Substitutions in a nanobody designed against ribosomal protein L11 methyltransferase

A tryptophan, the only one in the target sequence, sits on a helix at the binding site, near a hydrophobic loop and several acidic residues. The target is ribosomal protein L11 methyltransferase from Leeuwenhoekiella, possibly a single domain of it, and the binder is a 126-residue nanobody. All structures and outcomes here are computed predictions, with no experimental check.

Target sequence: MLLLILPNAEVFKTLEARVAALLIPSEFKIDEALKAPILLDDGKELCGEAKINTYLDSLENFTKQWYACRCDMFP

Starting nanobody: EVQLLESGGGLVQAGDSLRLSCAASGRTSSRYPMGWFRQAPGKEREFVAAISWSGGNTYYADSVKGRFTISRDNAKNTVYLQMNSLKPEDTAIYYCAALKGSYYPYYSGLSLVEYWGQGTQVTVSS

The predicted pose of the binder on its target:
Amino acid sequence: MLLLILPNAEVFKTLEARVAALLIPSEFKIDEALKAPILLDDGKELCGEAKINTYLDSLENFTKQWYACRCDMFP
Amino acid sequence: EVQLLESGGGLVQAGDSLRLSCAASGRTSSRYPMGWFRQAPGKEREFVAAISWSGGNTYYADSVKGRFTISRDNAKNTVYLQMNSLKPEDTAIYYCAALKGSYYPYYSGLSLVEYWGQGTQVTVSS
């Protein structure tokens, strides 16, 4: 599960929309004390829009491969 | 915990349309991508469609592309499957699913599904 924590919802609405478009469950929080957005993924912490966007690039590509392949739809 | 309840199944004739609904209840703070799966008699359960929480990305099995449309209304916590041009081969129990998302190939043997609905029967007569 992804947790996205934003300093400001309006300023970072594109980042929120990008996470919400993934086929990965997510939660969302606002923390106005933050100076940069934070993405948490199973203990991995990504701080700052640039690192988060690079990570989301990899997630989008991998998710497309999984659904195109369908190799693990059933255990 | 999320609970899923499907509705809208029934008996129809080939060429008809049918719309399935899936109401989600329980933990609503988590933004789950959702899917539809189906199981025909004597067959393994198969993927039908998936949708991101935002609705921005959708995926379909090749056998249903162009005929089925997945959609969602997050204000109602409900997911839909619009099934057009139904064929006898579409006869199955249809299951709503909350997806745990798997981009980790190391999850060997893991299902993409975290929560299953109870299923709704769709029967398409020739």
């Amino acid at each position: 599960m992804l947790l996205l924590i934003l300093p400001n919802a309006e300023v970072f609405k594109t980042l929120e929309a990008r996470v919400a478009a993934l086929l990965i469950p997510s939660e969302f929080k606002i923390d106005e004390a933050l100076k940069a957005p934070i993405l948490l993924d199973d203990g991995k912490e990504l701080c700052g829009e640039a690192k988060i966007n690079t990570y989301l690039d990899s997630l989008e590509n991998f998710t497309k491969q999984w659904y195109a392949c369908r190799c693990d739809m059933f255990p | 915990e999320v609970q899923l309840l499907e509705s809208g199944g029934g008996l129809v004739q080939a060429g008809d349309s049918l719309r399935l609904s899936c109401a989600a209840s329980g933990r609503t703070s988590s933004r789950y991508p959702m899917g539809w799966f189906r199981q025909a008699p004597g067959k393994e359960r198969e993927f039908v469609a998936a949708i991101s929480w935002s609705g921005g990305n959708t995926y379909y099995a090749d056998s249903v592309k162009g005929r089925f449309t997945i959609s969602r209304d997050n204000a109602k916590n409900t997911v839909y499957l619009q099934m057009n041009s139904l064929k006898p081969e579409d006869t199955a129990i249809y299951y709503c699913a909350a997806l745990k998302g798997s981009y980790y190939p190391y999850y060997s043997g893991l299902s993409l599904v975290e929560y299953w609905g109870q299923g709704t029967q769709v029967t398409v007569s020739s």

Numbering is sequential along each chain and follows no antibody scheme. In the starting model, the binder's CDR1 lies along target residues Leu23 to Phe28, CDR2 meets the target's helical Ala20 and Ala21, and CDR3 reaches its Asp41, Phe62 and Trp66. Substitutions are always in the binder, and each variant is built on and compared with the reference, the best design up to that point.

The first variant changes Gly56 to Asp in CDR2, and computed binding goes up. Neither residue holds a steady contact with the target, so the contacts do not explain the gain. Asp56 enters the reference.

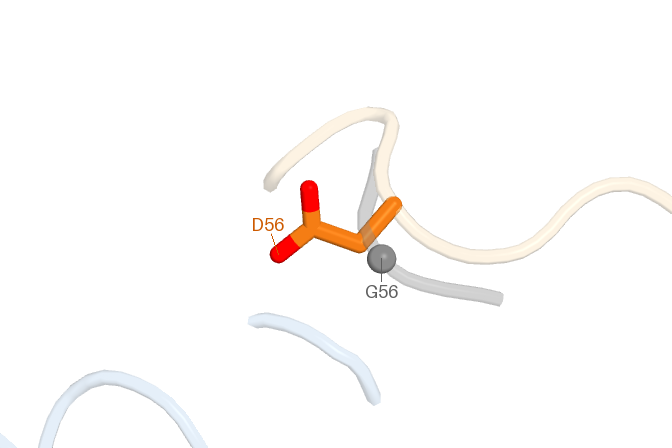
Gly56 to Asp, with the old side chain gray and the new one orange; target residues, blue in these close-ups, are too distant to be drawn here. These views use one predicted model apiece and draw its polar contacts as dashes; the text follows the consensus of the predictions, so the two can differ.

Tyr32 to Pro in CDR1, combined with Leu99 to Ile and Tyr107 to Phe in CDR3, gives a large predicted loss. Tyr32 rests against the target's Met1 and Pro25 in the reference, while Leu99 and Tyr107 only graze its Pro25 and Trp66, respectively. The variant has no reliable pose. Proline removes an aromatic ring and constrains the backbone, a plausible cause that cannot be separated from the other changes.

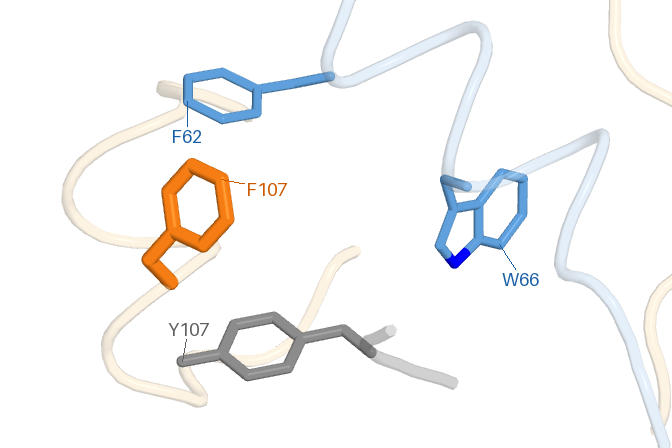
Tyr107 to Phe, laid onto the reference pose, with target Phe62 and Trp66.

With Ser30 to Gln in CDR1 and Ser102 to Gln in CDR3, predicted affinity falls sharply. Ser30 hydrogen-bonds to the target's Glu27, whereas Ser102 has no steady partner. The model cannot place this variant with confidence. The longer side chains may fit poorly, though either could be responsible.

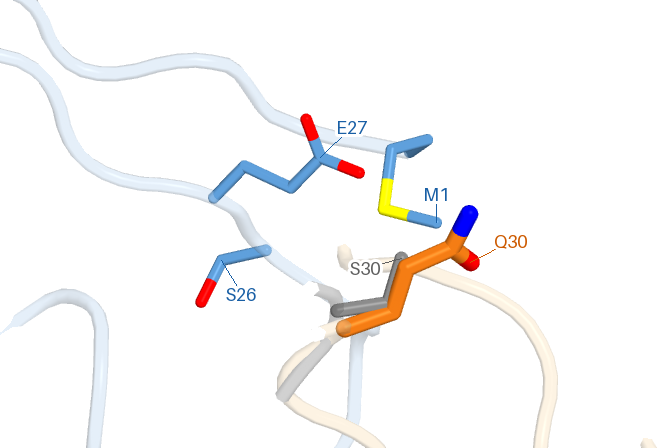
Ser30 to Gln, laid onto the reference pose, with target Met1, Ser26 and Glu27.

A variant carrying Arg31 to Ile, Tyr32 to Leu and Pro105 to Ser scores far below the reference. Arg31 normally forms a salt bridge with the target's Glu16, lies against its Phe28 and pairs backbone to backbone with its Ser26. Isoleucine cannot supply that charge. The Tyr32 ring is also removed, as is the CDR3 proline that touches target Trp66, and no dependable complex emerges.

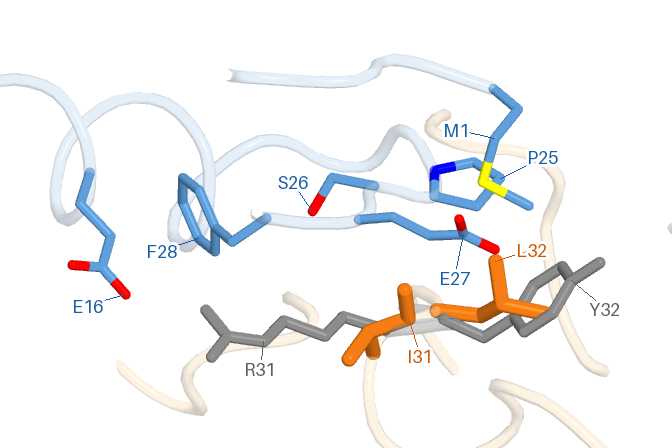
Arg31 to Ile and Tyr32 to Leu, laid onto the reference pose, with target Met1, Glu16, Pro25 and Phe28.

Computed binding goes down when Asn57 to Phe in CDR2 is paired with Tyr103 to Asn in CDR3. Phe57 gives up a hydrogen bond to the backbone of target Ala21 and instead leans on the target's Leu23 and Lys64. Tyr103 contacts the target's Ile24, Leu59 and Phe62 and hydrogen-bonds to its Asp41, while Asn103 keeps no steady contact. Either change could account for the loss.

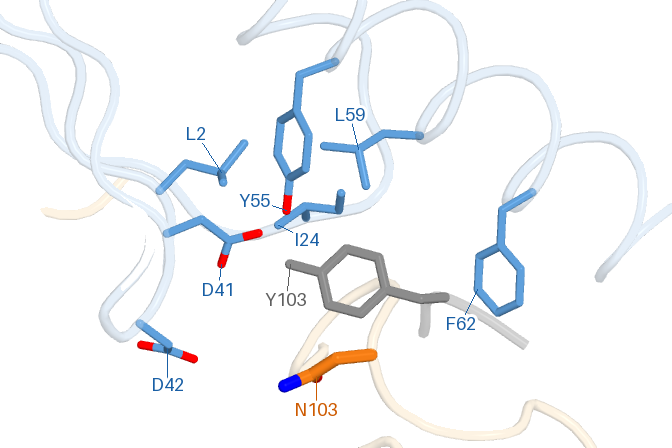
Tyr103 to Asn, with target Ile24, Asp41, Leu59 and Phe62.

Ser52 to Gly, alone, brings a steep fall in predicted affinity. This CDR2 serine sits against the target's Ala21, and its neighbors Trp53 and Ser54 bond to the backbone of target Ala20. With glycine the pose becomes uncertain, perhaps because a small side chain is needed to hold the loop in shape for those bonds.

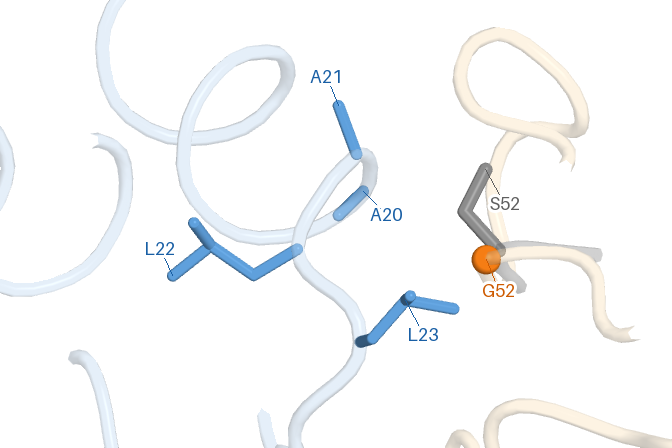
Ser52 to Gly, with target Ala20, Ala21, Leu22 and Leu23.

Changing Pro33 to His in CDR1 also produces a large predicted loss. The proline nestles against the target's hydrophobic loop at Leu23, Ile24 and Pro25. Histidine is larger and more polar and probably cannot occupy the same space; the variant finds no convincing placement.

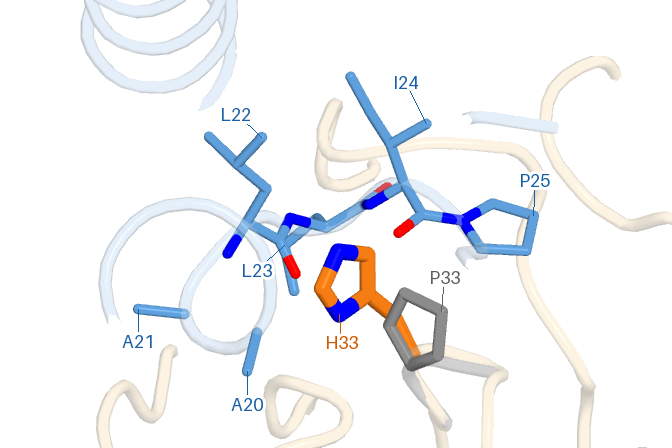
Pro33 to His, laid onto the reference pose, with target Leu23, Ile24 and Pro25.

Ser52 to Ile together with Tyr103 to Ile scores far below the reference. The pose is unresolved, so the new contacts are unknown. A branched side chain may crowd target Ala21, which would fit a narrow size requirement at binder position 52. However, isoleucine at 103 also removes the hydroxyl that bonds to target Asp41.

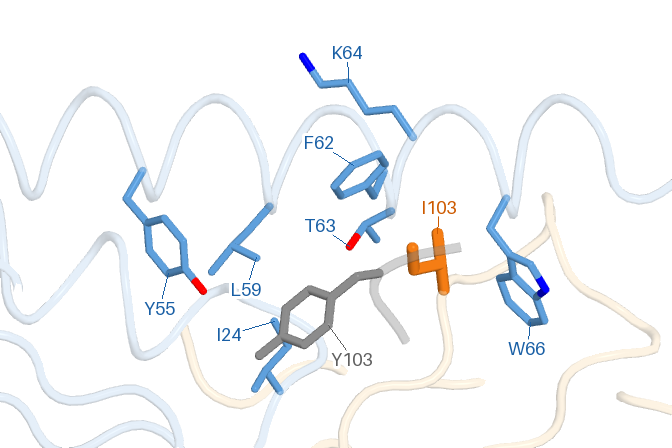
Tyr103 to Ile, laid onto the reference pose, with target Ile24, Leu59 and Phe62.

When Tyr32 to Leu is made by itself, predicted affinity falls. Leucine keeps the contact with target Pro25 but loses target Met1, and a new contact between the binder's Leu112 and target Met73 does not compensate. The tyrosine's longer reach appears useful. This loss is smaller than that of the triple variant containing Leu32, implicating its other substitutions as well.

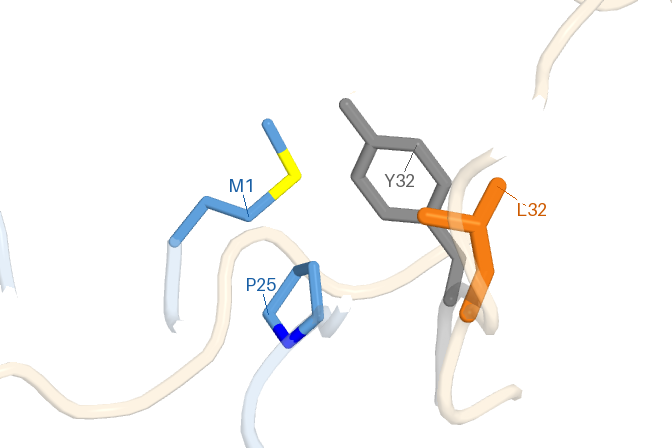
Tyr32 to Leu, with target Met1 and Pro25.

For Arg31 to Gly, computed binding drops steeply. Glycine can neither form the salt bridge to target Glu16 nor cover target Phe28, and its flexibility may loosen the backbone pairing with target Ser26. No trustworthy pose remains. This single change suggests that the arginine anchors CDR1.

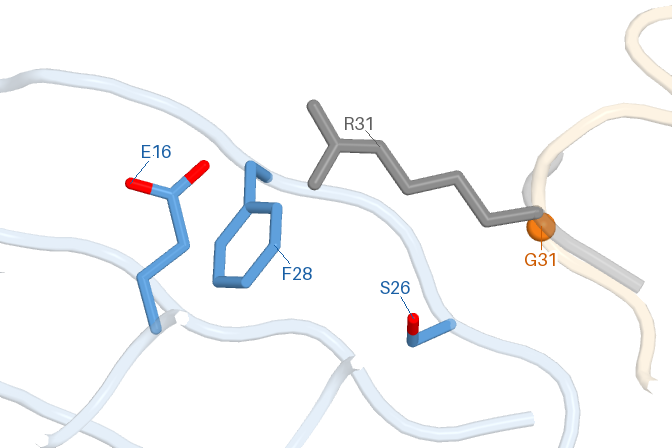
Arg31 to Gly, laid onto the reference pose, with target Glu16, Ser26 and Phe28.

Tyr103 to Gly yields a predicted gain. The ring's contacts with target Ile24, Leu59 and Phe62 disappear, but the pose shifts and Gly103 bonds to target Asp41 through its backbone. The binder's Gly101 now pairs with the backbone of target Met1, and its Ser111 meets target Trp66. Glycine may allow a CDR3 conformation less accessible to tyrosine, asparagine or isoleucine. The reference now carries Asp56 and Gly103.

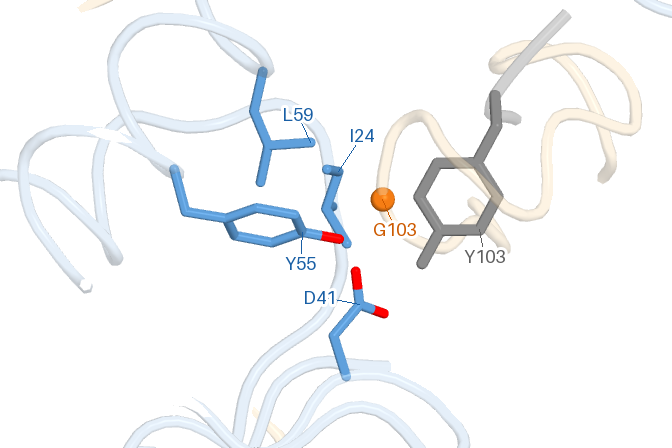
Tyr103 to Gly, with the old binder laid onto the new pose beside target Ile24, Asp41, Tyr55 and Leu59.

Pro33 to Ala with Tyr106 to Asp in CDR3 lowers computed binding greatly. Ala33 retains only Leu23 of the target loop, losing Ile24 and Pro25. Tyr106 has no steady contact, and Asp106 merely brushes target Trp66. The binder shifts, breaking the backbone bonds from its Gly101 and Gly103. A need for proline at 33 would fit the histidine result, although the added negative charge near an acidic site may contribute.

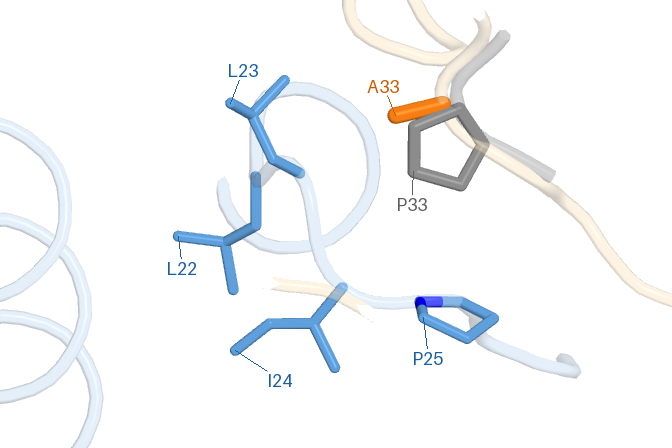
Pro33 to Ala, with target Leu23, Ile24 and Pro25.

Lys100 to Arg in CDR3 scores below the reference. Both residues only skim target Pro25, so the local contacts offer little explanation. The pose moves, however: the binder's Gly101 and Gly103 lose their bonds to target Met1 and Asp41, and its Tyr107 leaves target Phe62. New packing on the target's Trp66 and Tyr67 apparently does not make up for this.

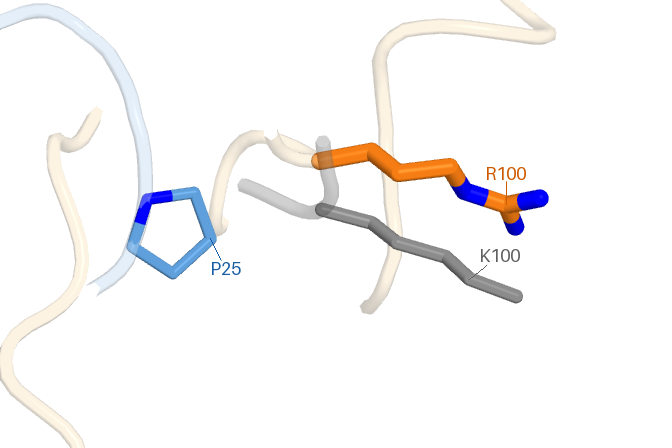
Lys100 to Arg, with target Pro25.

Asp56 to Phe leaves predicted affinity essentially unchanged. The ring settles on target Ala21, which the aspartate hardly reaches. The binder also gains contacts from Ala50 to target Leu23 and from the Tyr60 backbone to target Tyr67, while its Ser111 leaves target Trp66. Position 56 seems tolerant of very different side chains, and Asp56 stays.

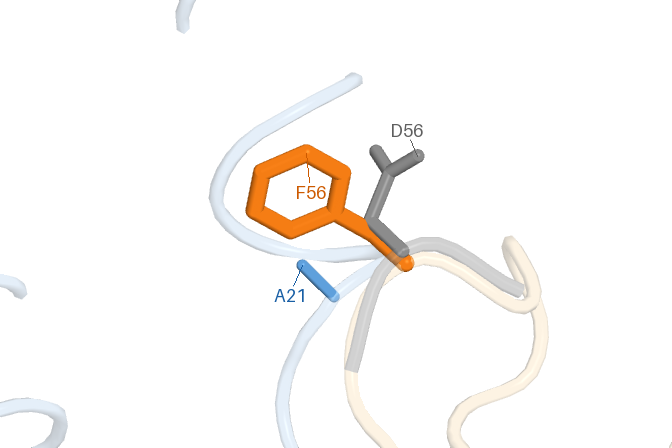
Asp56 to Phe, with target Ala21.

Ser30 to Ala, Tyr107 to Trp and Leu110 to Pro are made together, and computed binding goes up. Ala30 keeps a contact with target Met1 and gives up the hydrogen bond to target Glu27, which the binder's Ser29 takes over. In CDR3, Trp107 spans the target's Phe62, Thr63 and Trp66, where tyrosine meets only Phe62. Pro110 moves from target Trp66 to target Leu23 and Tyr67. Broader coverage of this largely hydrophobic face is a plausible reason, though no substitution is isolated. All three join the reference.

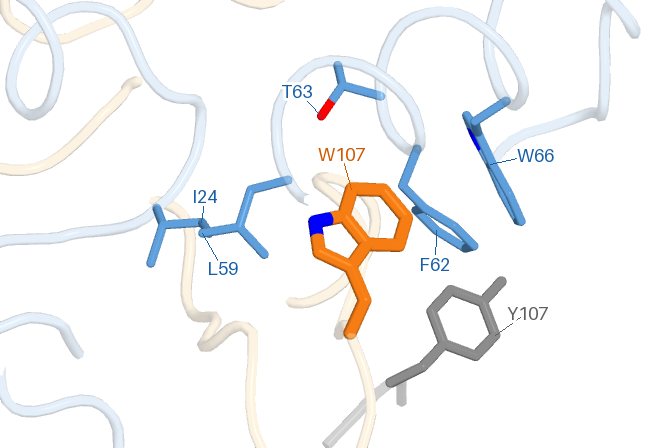
Tyr107 to Trp, with target Phe62, Thr63 and Trp66.

With Ser102 to Asn and Ser111 to Met, both in CDR3, predicted affinity rises. Ser102 makes only glancing contacts, whereas Asn102 lies against target Trp66. Ser111 touches target Phe74, but the longer, nonpolar Met111 packs on the target's Leu23 and Trp66. As the pose shifts, framework Phe47 of the binder also moves onto target Trp66, while its Tyr32 and Gly101 release target Met1. Enclosing the tryptophan may outweigh those losses. Both substitutions are carried forward, with their separate shares unknown.

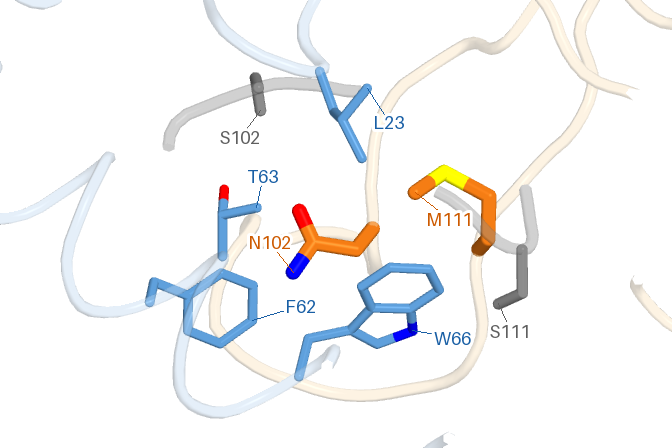
Ser102 to Asn and Ser111 to Met, with the old binder laid onto the new pose beside target Leu23, Phe62 and Trp66.

Trp53 to Arg combined with Tyr106 to Gly gives a large predicted loss. Arg53 bonds to target Ser26 in place of the tryptophan's packing and backbone bond at target Ala20. Tyr106, which in this reference contacts the target's Ile24 and Phe62 and hydrogen-bonds to its Asp41, gives way to a glycine that scarcely reaches Phe62. The binder's Arg31 also switches its salt bridge from target Glu16 to Glu27. With all three loops disturbed, neither substitution can be singled out.

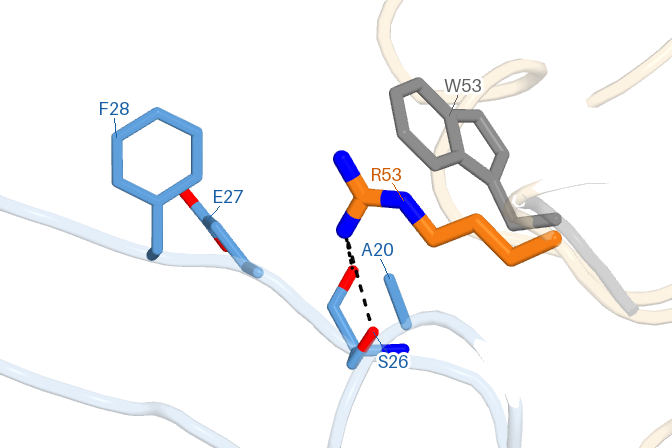
Trp53 to Arg, with target Ala20, Ser26, Glu27 and Phe28.

Computed binding goes down with Tyr104 to Asn in CDR3. The tyrosine hydrogen-bonds to target Asp42, while asparagine only grazes target Phe62 and is probably too short to keep that bond. The binder's Asn102 also loses its hold on target Trp66.

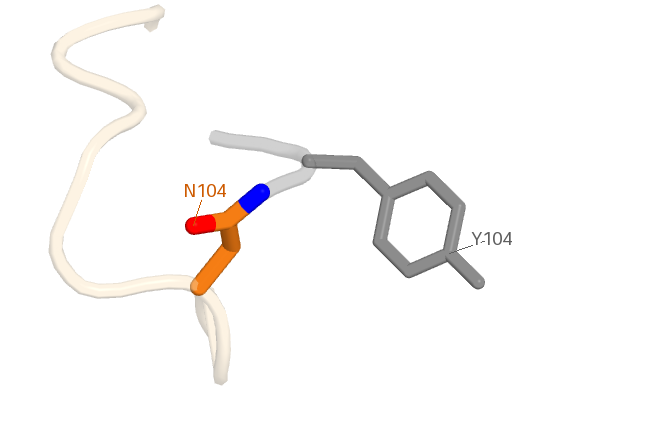
Tyr104 to Asn, with the old binder laid onto the new pose and no target residue near enough to be drawn.

Gly101 to Pro with Trp107 to Ser scores below the reference. Pro101 adds packing on the target's Ile24 and Trp66, where glycine lightly touches its Leu23 and Pro25. Ser107 makes a backbone bond to target Trp66, replacing a tryptophan that by now only brushes target Phe62. Yet the pose shifts, and the binder's Phe47, Ala50 and Tyr59 lose target Trp66, Leu23 and Thr63, respectively. The local gains seem to come at the expense of the wider fit.

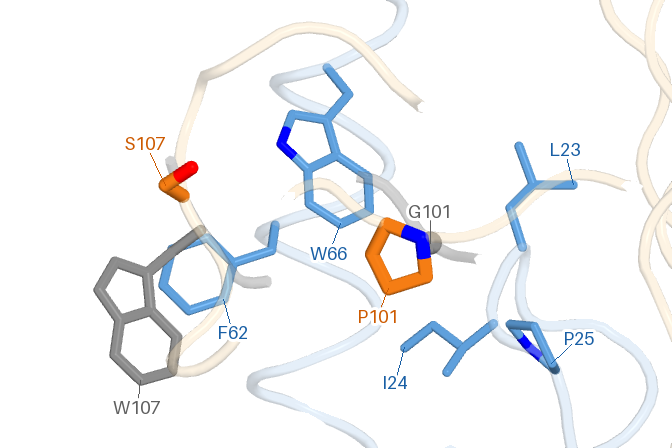
Gly101 to Pro and Trp107 to Ser, with target Leu23, Ile24, Pro25, Phe62 and Trp66.

The best design overall carries Ser30 to Ala, Gly56 to Asp, Ser102 to Asn, Tyr103 to Gly, Tyr107 to Trp, Leu110 to Pro and Ser111 to Met. Its computed binding is far above that of the starting nanobody, and its interface is modelled with confidence.

Final nanobody: EVQLLESGGGLVQAGDSLRLSCAASGRTSARYPMGWFRQAPGKEREFVAAISWSGDNTYYADSVKGRFTISRDNAKNTVYLQMNSLKPEDTAIYYCAALKGNGYPYWSGPMLVEYWGQGTQVTVSS

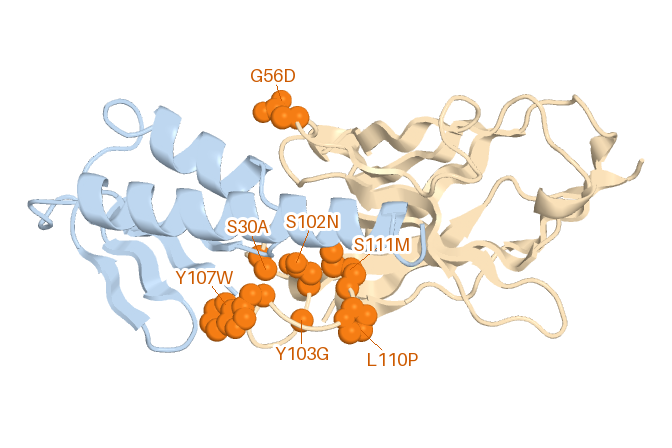
The whole final complex, with the target pale blue, the binder pale orange and side chains that differ from the start as orange spheres.

The predictions favor a binder that keeps its CDR1 and CDR2 anchors: arginine at 31 for target Glu16 and Phe28, tyrosine at 32 and proline at 33 against the target's hydrophobic loop, and a small serine at 52 beside target Ala21. Trp53 and Ser54 supply backbone bonds to target Ala20. In CDR3 they favor glycine at 103 and tyrosines at 104 and 106 that reach target Asp42 and Asp41. They also favor close packing around target Trp66 and Leu23, supplied by Phe47, Asn102 and Met111, although the evidence for positions 102, 106 and 111 comes only from combined substitutions. They disfavor removing the charge at 31, adding bulk at 33, placing glycine at 52, shortening the tyrosines at 32 or 104, and new CDR3 contacts that displace the rest of the interface.